# Tuning a minibinder against a possible zinc metallopeptidase

A lone proline sits in a loop on one flank of this binding site. Beside it runs an exposed β-strand, and beyond that a helix bearing both hydrophobic and charged side chains. The target is a possible zinc metallopeptidase from Candidatus Dojkabacteria, perhaps just one domain of it, and the binder is a 64-residue miniprotein.

Target sequence: MQLDQFEQYVQEGITRIPADFREHLENVSLVIEDFPTAHQFNKMRLKHKWQLFGLYEGVPLPKRTSSYSMVLPDKITLFRQPLVNYARDEEHLRQLVANVIWHEIAHYFGYTEEEVRKAESERGIVY

Starting binder: RRYLIFFGKANGKAAAIKVRREDGEVRKEVVEYDEDITDEELEAIIRQAVEVLELYEELEELLQ

This is the structural model for those sequences.
């Protein structure tokens, strides 16, 4: 898939963030990479580079104190090649991208992986 | 060609700003914003987004 088309689907996924969540996002950057770095691969204890679709790195909102600095934003990374490779078709890719964006935003709000998985199940989100 | 989408706030109002450098120029696009955001608030968030892009560019140069 061309990078321009993938970027379009990312922007679509961002527009689907509920306003209640979007209003509270502060000092967060979203970027696209082809694959996890070696550091991310090892930190996440991945078995292979195709495994990881997204990653939140930073200080979740509930843990931000009055001493929090805005010098460098928290980062949400979407991994393009894993996502494109997993998707069955373009409609699935659109859904998958939107779901992964939501997943990483939940980590920004302080949800654990287990809590996010539970919330996804209750919302009918299927990967 | 990568892009950065920055989520920022000014005076309690939120926006998401897409920024990327093309041919030496920074291109900026407003992706989402709070319904009652003012132009001044939006411009402040756009400025934050550009500063973040420039910081990432500096970090990439140092990490070569």
């Amino acid at each position: 898939m061309q990078l321009d088309q993938f970027e379009q689907y990312v922007q679509e996924g961002i527009t689907r963030i509920p306003a209640d969540f979007r209003e509270h996002l502060e000092n967060v950057s979203l970027v696209i990479e082809d694959f996890p770095t070696a550091h991310q691969f090892n930190k996440m204890r991945l078995k292979h580079k195709w495994q990881l679709f997204g990653l939140y790195e930073g200080v979740p909102l509930p843990k931000r104190t009055s001493s929090y600095s805005m010098v460098l934003p928290d980062k949400i990374t979407l991994f393009r090649q894993p996502l494109v490779n997993y998707a069955r078709d373009e409609e699935h890719l659109r859904q998958l991208v939107a779901n992964v964006i939501w997943h990483e935003i939940a980590h920004y709000f302080g949800y654990t992986e287990e809590e996010v998985r539970k919330a996804e199940s209750e919302r009918g989100i299927v990967y | 060609r990568r892009y950065l989408i920055f989520f920022g706030k000014a005076n309690g109002k939120a926006a998401a700003i897409k920024v990327r450098r093309e041919d030496g120029e920074v291109r900026k696009e407003v992706v989402e914003y709070d319904e009652d955001i003012t132009d001044e608030e939006l411009e402040a968030i756009i400025r934050q987004a550009v500063e973040v892009l420039e910081l990432y560019e500096e970090l990439e140069e140092l990490l070569q």

All structures and binding changes here come from computation, and none has been measured.

At the outset, the binder's first strand pairs with the target's, with backbone hydrogen bonds from binder I5 and F7 to target L30, N27 and V28. The binder's third strand meets the target helix, and its own helix lies against the loop carrying target P73. Each variant makes swaps in the working design, the best binder so far, and is compared with it.

## 1. E29->V + E32->A

Scoring of E29->V + E32->A places it level with the working design. On the binder's third strand, V29 gives up a hydrogen bond to target Q11, while A32 still touches target R22 but loses the salt bridge to it and the contact with T15. Binder K18 gains a salt bridge to target E7, which may compensate. Neither swap is kept.

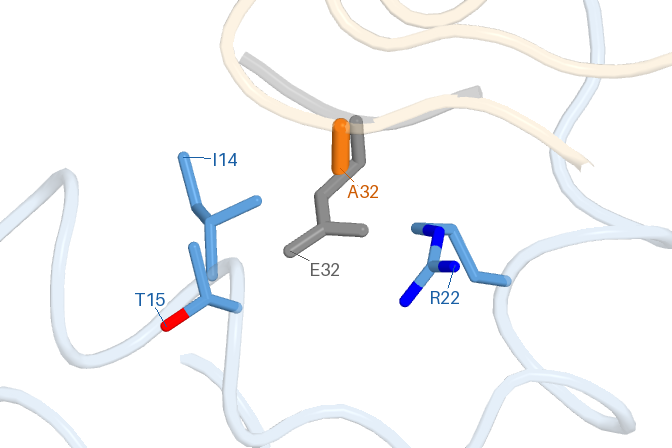
E32->A near target I14, T15 and R22, with the old side chain in gray, the new in orange and target residues in blue. Here and below, any dashes link polar atoms that lie close in one sampled model; the description keeps to bonds found in a majority of the models.

## 2. I37->M + Y56->D

What I37->M + Y56->D does to predicted binding is leave it about as is. Binder position 37, in a loop, has no lasting target contact either way. On the binder helix, Y56 rests against target S29 and L72, whereas the short aspartate only grazes K75. The ring seems dispensable in this combination, and the working design stands.

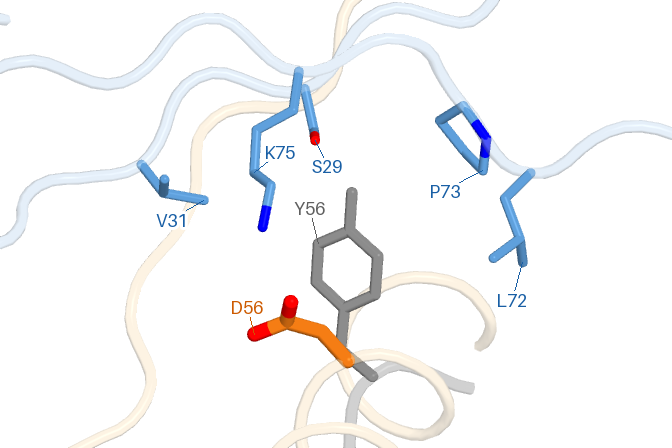
Y56->D with target S29, V31, L72, P73 and K75.

## 3. F7->I + Q48->L

If F7->I + Q48->L goes ahead, the working design is expected to remain the better binder. Binder F7 nestles among target I14, I17, L25 and V28, while Q48, on the binder helix, makes no consistent contact. A branched isoleucine may fill that hydrophobic pocket poorly, but the variant cannot be placed reliably on the target, and either swap could be responsible.

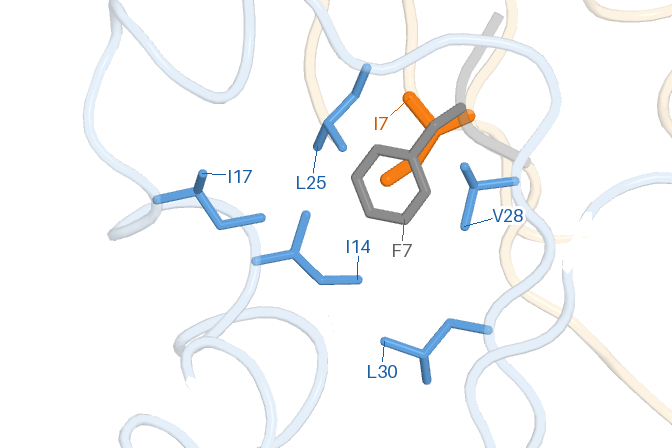
F7->I with target I14, I17, L25, V28 and L30.

## 4. F7->Y

F7->Y likely makes a looser binder than the working design. Tyrosine adds only a hydroxyl, but burying one without a hydrogen-bond partner is costly, and this pocket is lined with hydrocarbon. That explanation is an inference, since the model finds no trustworthy arrangement for the complex. F7 stays.

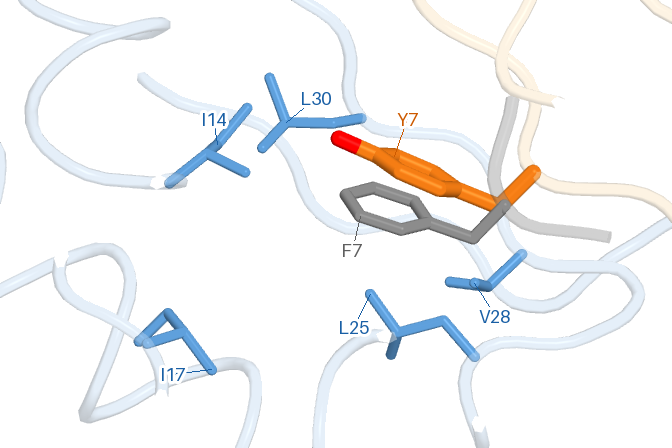
F7->Y beside target I14, I17, L25, V28 and L30.

## 5. Y3->H + F7->A + E32->R

Y3->H + F7->A + E32->R leaves the binder's predicted hold far looser. Histidine replaces a first-strand ring lying against target E7 and I32, alanine would leave the pocket largely empty, and arginine would put a positive charge by target R22. Each could hurt, but with no dependable geometry their effects cannot be separated. All are discarded.

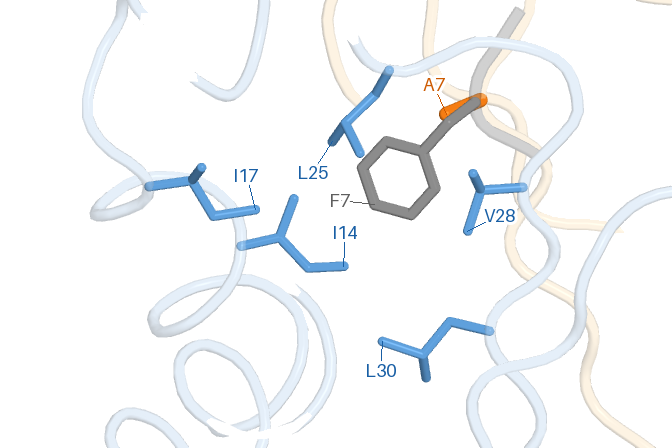
F7->A among target I14, I17, L25, V28 and L30.

## 6. V52->W

As a result of V52->W, predicted affinity falls sharply. The compact V52, on the binder helix, sits against target P73. Tryptophan probably needs more room than this junction offers, though no credible bound structure emerges to confirm a clash. Valine stays.

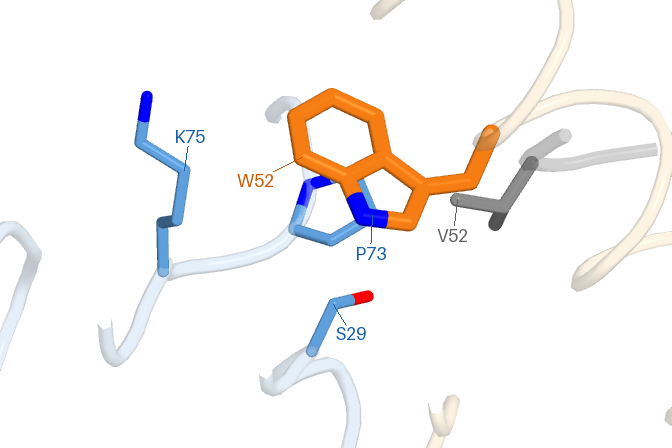
V52->W with target S29, P73 and K75.

## 7. E32->M

The model places E32->M level with the working design. Methionine gives up the salt bridge to target R22 but still lies along R22 and T15, and it reaches I14. A like-charge approach between binder D34 and target E23 also disappears. Position 32 appears not to need a negative charge, but the swap is not adopted.

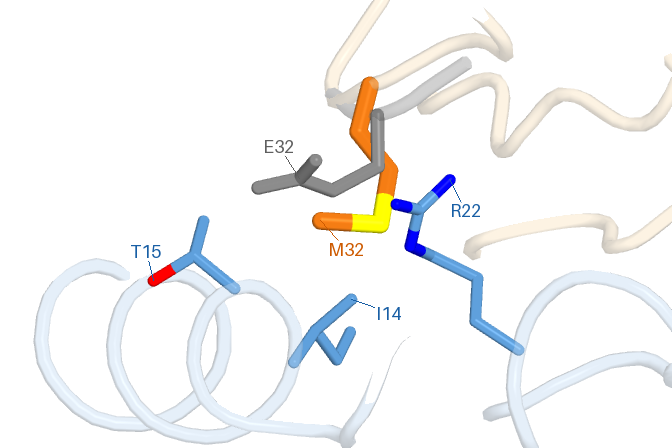
E32->M with target I14, T15 and R22.

## 8. Y3->Q + K18->L

The computed effect of Y3->Q + K18->L on binding is next to none. Binder Q3 keeps contact with target E7 but loses I32. On the second strand, L18 brushes target Q11, just as lysine does. Binder E29 also loses its hydrogen bond to Q11, suggesting some tolerance along this edge. The working design is unchanged.

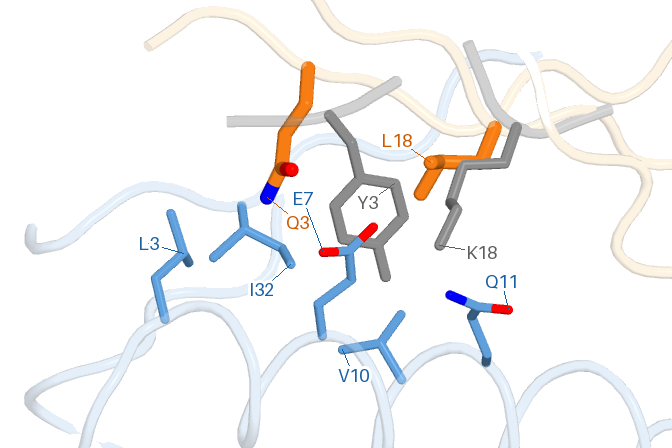
Y3->Q + K18->L with target L3, E7, V10, Q11 and I32.

## 9. Q48->R

With Q48->R, the working design is predicted to be outperformed. Where glutamine makes no steady contact, arginine reaches from the binder helix to hydrogen-bond with target N27 and the backbone of M70 and V71. Its long side chain ends in several hydrogen-bond donors, well suited to exposed carbonyls. These bonds probably explain the gain, even though binder F7 slips away from target I17. R48 is carried forward.

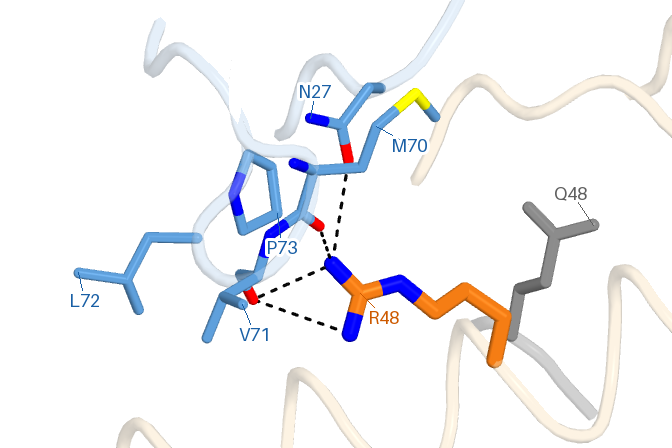
Q48->R with target N27, M70, V71, L72 and P73.

## 10. F6->I + R20->I

F6->I + R20->I likely makes the binder neither tighter nor looser. On the first strand, I6 trades contacts with target N27 and P73 for one with S29. On the second, I20 forfeits the salt bridge to target E7. Possibly offsetting this, binder Y56 gains contacts with target S29 and P73, and F7 recovers I17. Neither swap is kept.

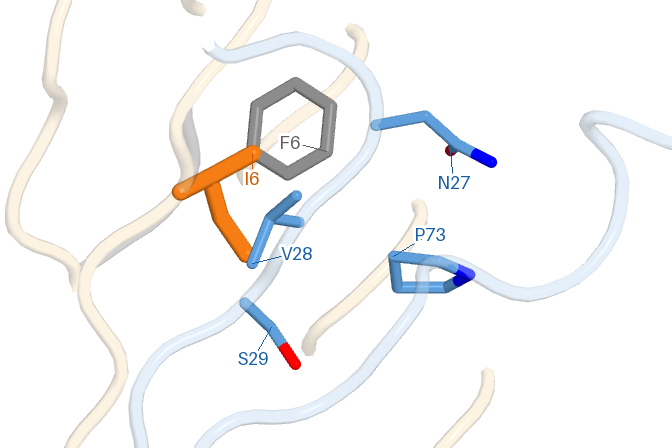
F6->I with target N27, V28, S29 and P73.

## 11. F6->Y + E32->Y

F6->Y + E32->Y leaves the modelled hold on the target tighter. Binder Y6 preserves the contacts with target N27 and P73, in surroundings more polar than the F7 pocket. Binder Y32 exchanges the salt bridge and the T15 contact for packing against target I14 and R22. A flat ring can suit an arginine neighbor, but methionine reached these same residues without benefit, so the contacts alone do not explain the gain. Both swaps enter the working design, with the credit unresolved.

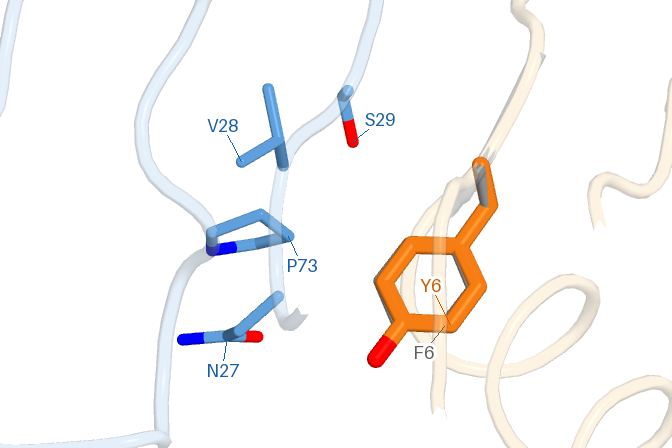
F6->Y beside target N27, V28, S29 and P73.

## 12. F7->R + K18->A + R48->G

As a result of F7->R + K18->A + R48->G, computed affinity drops steeply. Binder R7 maintains the strand pairing and hydrogen-bonds to the backbone of target R22 and L25, but its side chain abandons I14 and V28. Binder A18 loses a hydrogen bond to target Q11, and G48 loses all of arginine's bonds. Binder Y56 and L59 also part from target L72. Earlier variants make positions 7 and 48 the likeliest culprits, and nothing is kept.

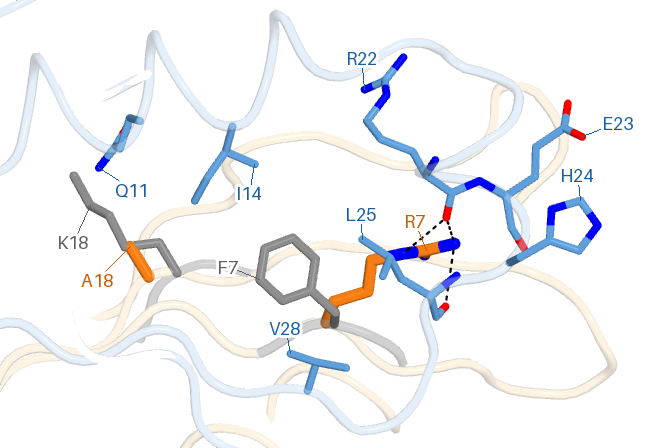
F7->R + K18->A with target Q11, I14, R22, E23, H24, L25 and V28.

## 13. Y56->L

Scoring of Y56->L places it below the working design. Leucine loses the ring's contacts with target S29 and L72 and forms no stable replacements. Yet aspartate shed those contacts in variant 2, in a different background, with no net cost, so lost packing is an incomplete explanation. The swap is dropped.

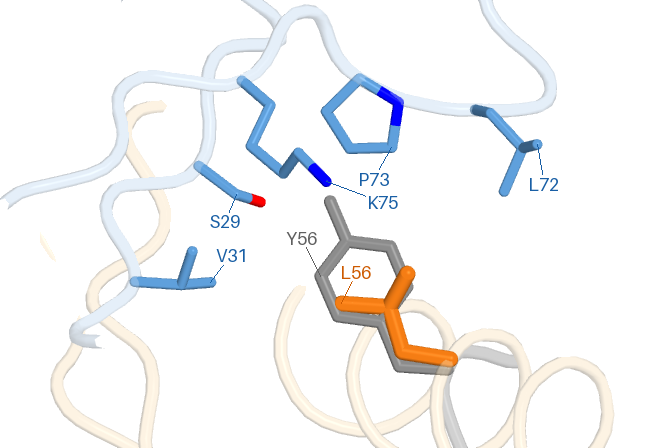
Y56->L with target S29, V31, L72, P73 and K75.

## 14. I5->T + Y56->D

What I5->T + Y56->D does to binding, in the model, is strengthen it. Threonine, β-branched like isoleucine and comfortable in a strand, preserves the contact with target I14 and the backbone bond to L30. Binder D56 makes no lasting contact, and binder L55 and L59 release target L72. Meanwhile, binder L4 meets target V31, and F7 adds I17 and L30. The first strand may be seating more snugly, though neither swap is tested alone. Both are carried forward.

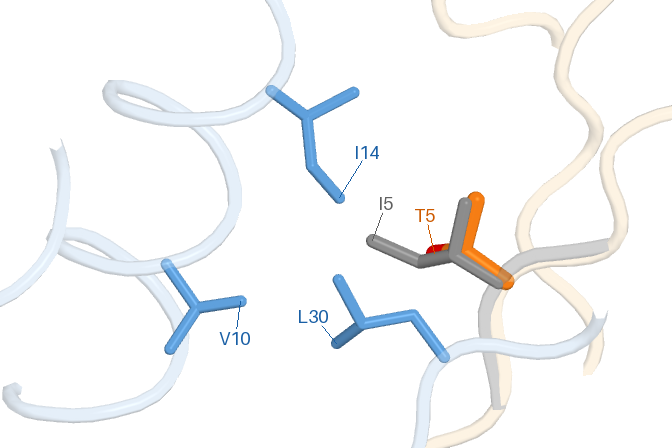
I5->T with target V10, I14 and L30.

## 15. L63->A

If L63->A goes ahead, the working design is expected to be matched. Neither residue, near the end of the binder helix, engages the target. Elsewhere, binder Y6 gains a hydrogen bond to target N27 and binder L55 regains L72, while binder L4 loses target V31. The working design keeps L63.

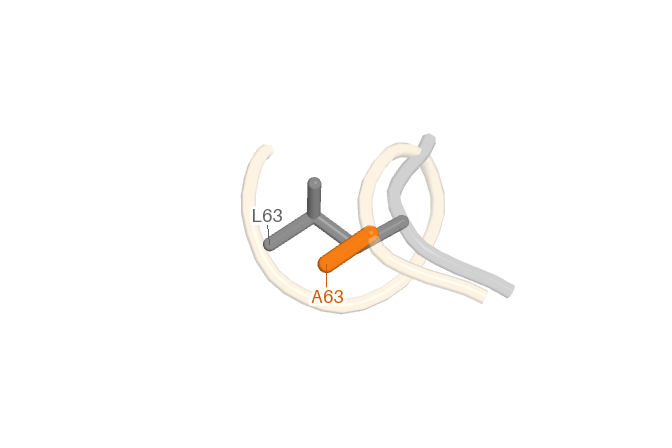
L63->A, with no target residue close enough to draw.

## 16. K18->A + R20->E + D39->P

K18->A + R20->E + D39->P likely makes a tighter binder. On the second strand, K18 only skims target E7 and Q11, while R20 forms a salt bridge with E7. Their replacements both contact target M1, as does binder Y3. Binder R1 takes over the bridge to E7 and hydrogen-bonds to the backbone of target Q2, although binder E29 loses its bond to Q11.

Removing the long, positive side chains may let the target's N-terminus settle against the binder's sheet. P39 makes no steady target contact but could stabilize the start of the binder helix. All three are kept, with their individual shares unknown.

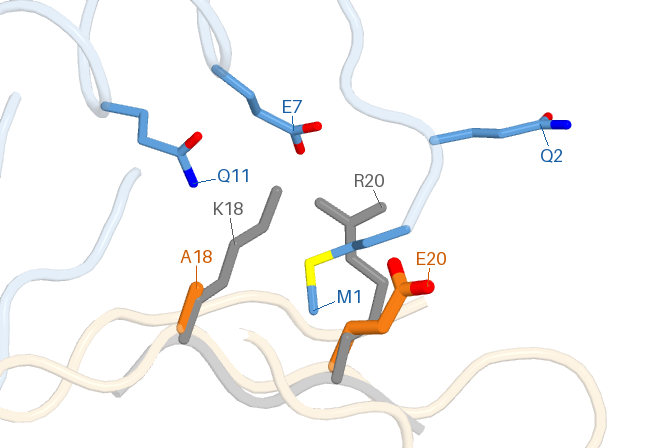
K18->A + R20->E with target M1, Q2, E7 and Q11.

## 17. R1->K + V31->A

R1->K + V31->A leaves the predicted hold as it was. Lysine reproduces arginine's bonds to target Q2 and E7, so either positive residue seems to serve. Binder A31 withdraws from valine's packing against target Q11 and I14, while binder Y3, E20 and E29 gain contacts with target Q11, Q2 and M1, respectively. Neither swap is adopted.

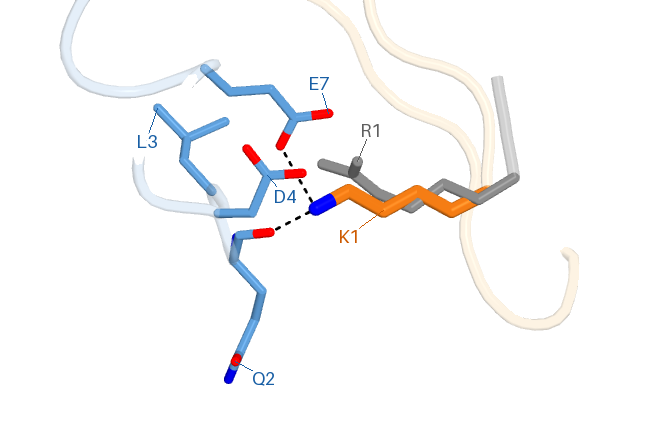
R1->K with target Q2, L3, D4 and E7.

## What this target wants from a binder

The best design overall is variant 16, which carries I5->T + F6->Y + K18->A + R20->E + E32->Y + D39->P + Q48->R + Y56->D. It is predicted to bind far better than the starting design, and its interface is modelled with confidence.

Final binder: RRYLTYFGKANGKAAAIAVEREDGEVRKEVVYYDEDITPEELEAIIRRAVEVLELDEELEELLQ

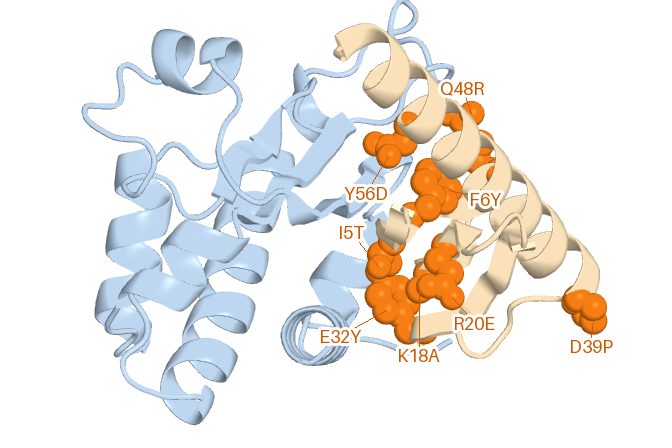
The final complex, with the target in pale blue, the binder in pale orange and side chains that differ from the start as orange spheres.

The predictions favor a binder strand paired with target N27 through L30, with phenylalanine at binder position 7 filling the pocket of target I14, I17, L25, V28 and L30. On the binder helix, they favor arginine at 48, bonding to target N27 and the M70 and V71 backbone, and a compact valine at 52 against target P73.

Other preferences rest on combined swaps: tyrosines at binder positions 6 and 32, threonine at 5 with aspartate at 56, and alanine at 18 with glutamate at 20 and proline at 39. In that setting, a positive residue at binder position 1 pairs with target E7.

The predictions argue against replacing binder F7, even with tyrosine, and against tryptophan at 52 or leucine at 56. The starting salt bridges from binder positions 20 and 32 appear expendable.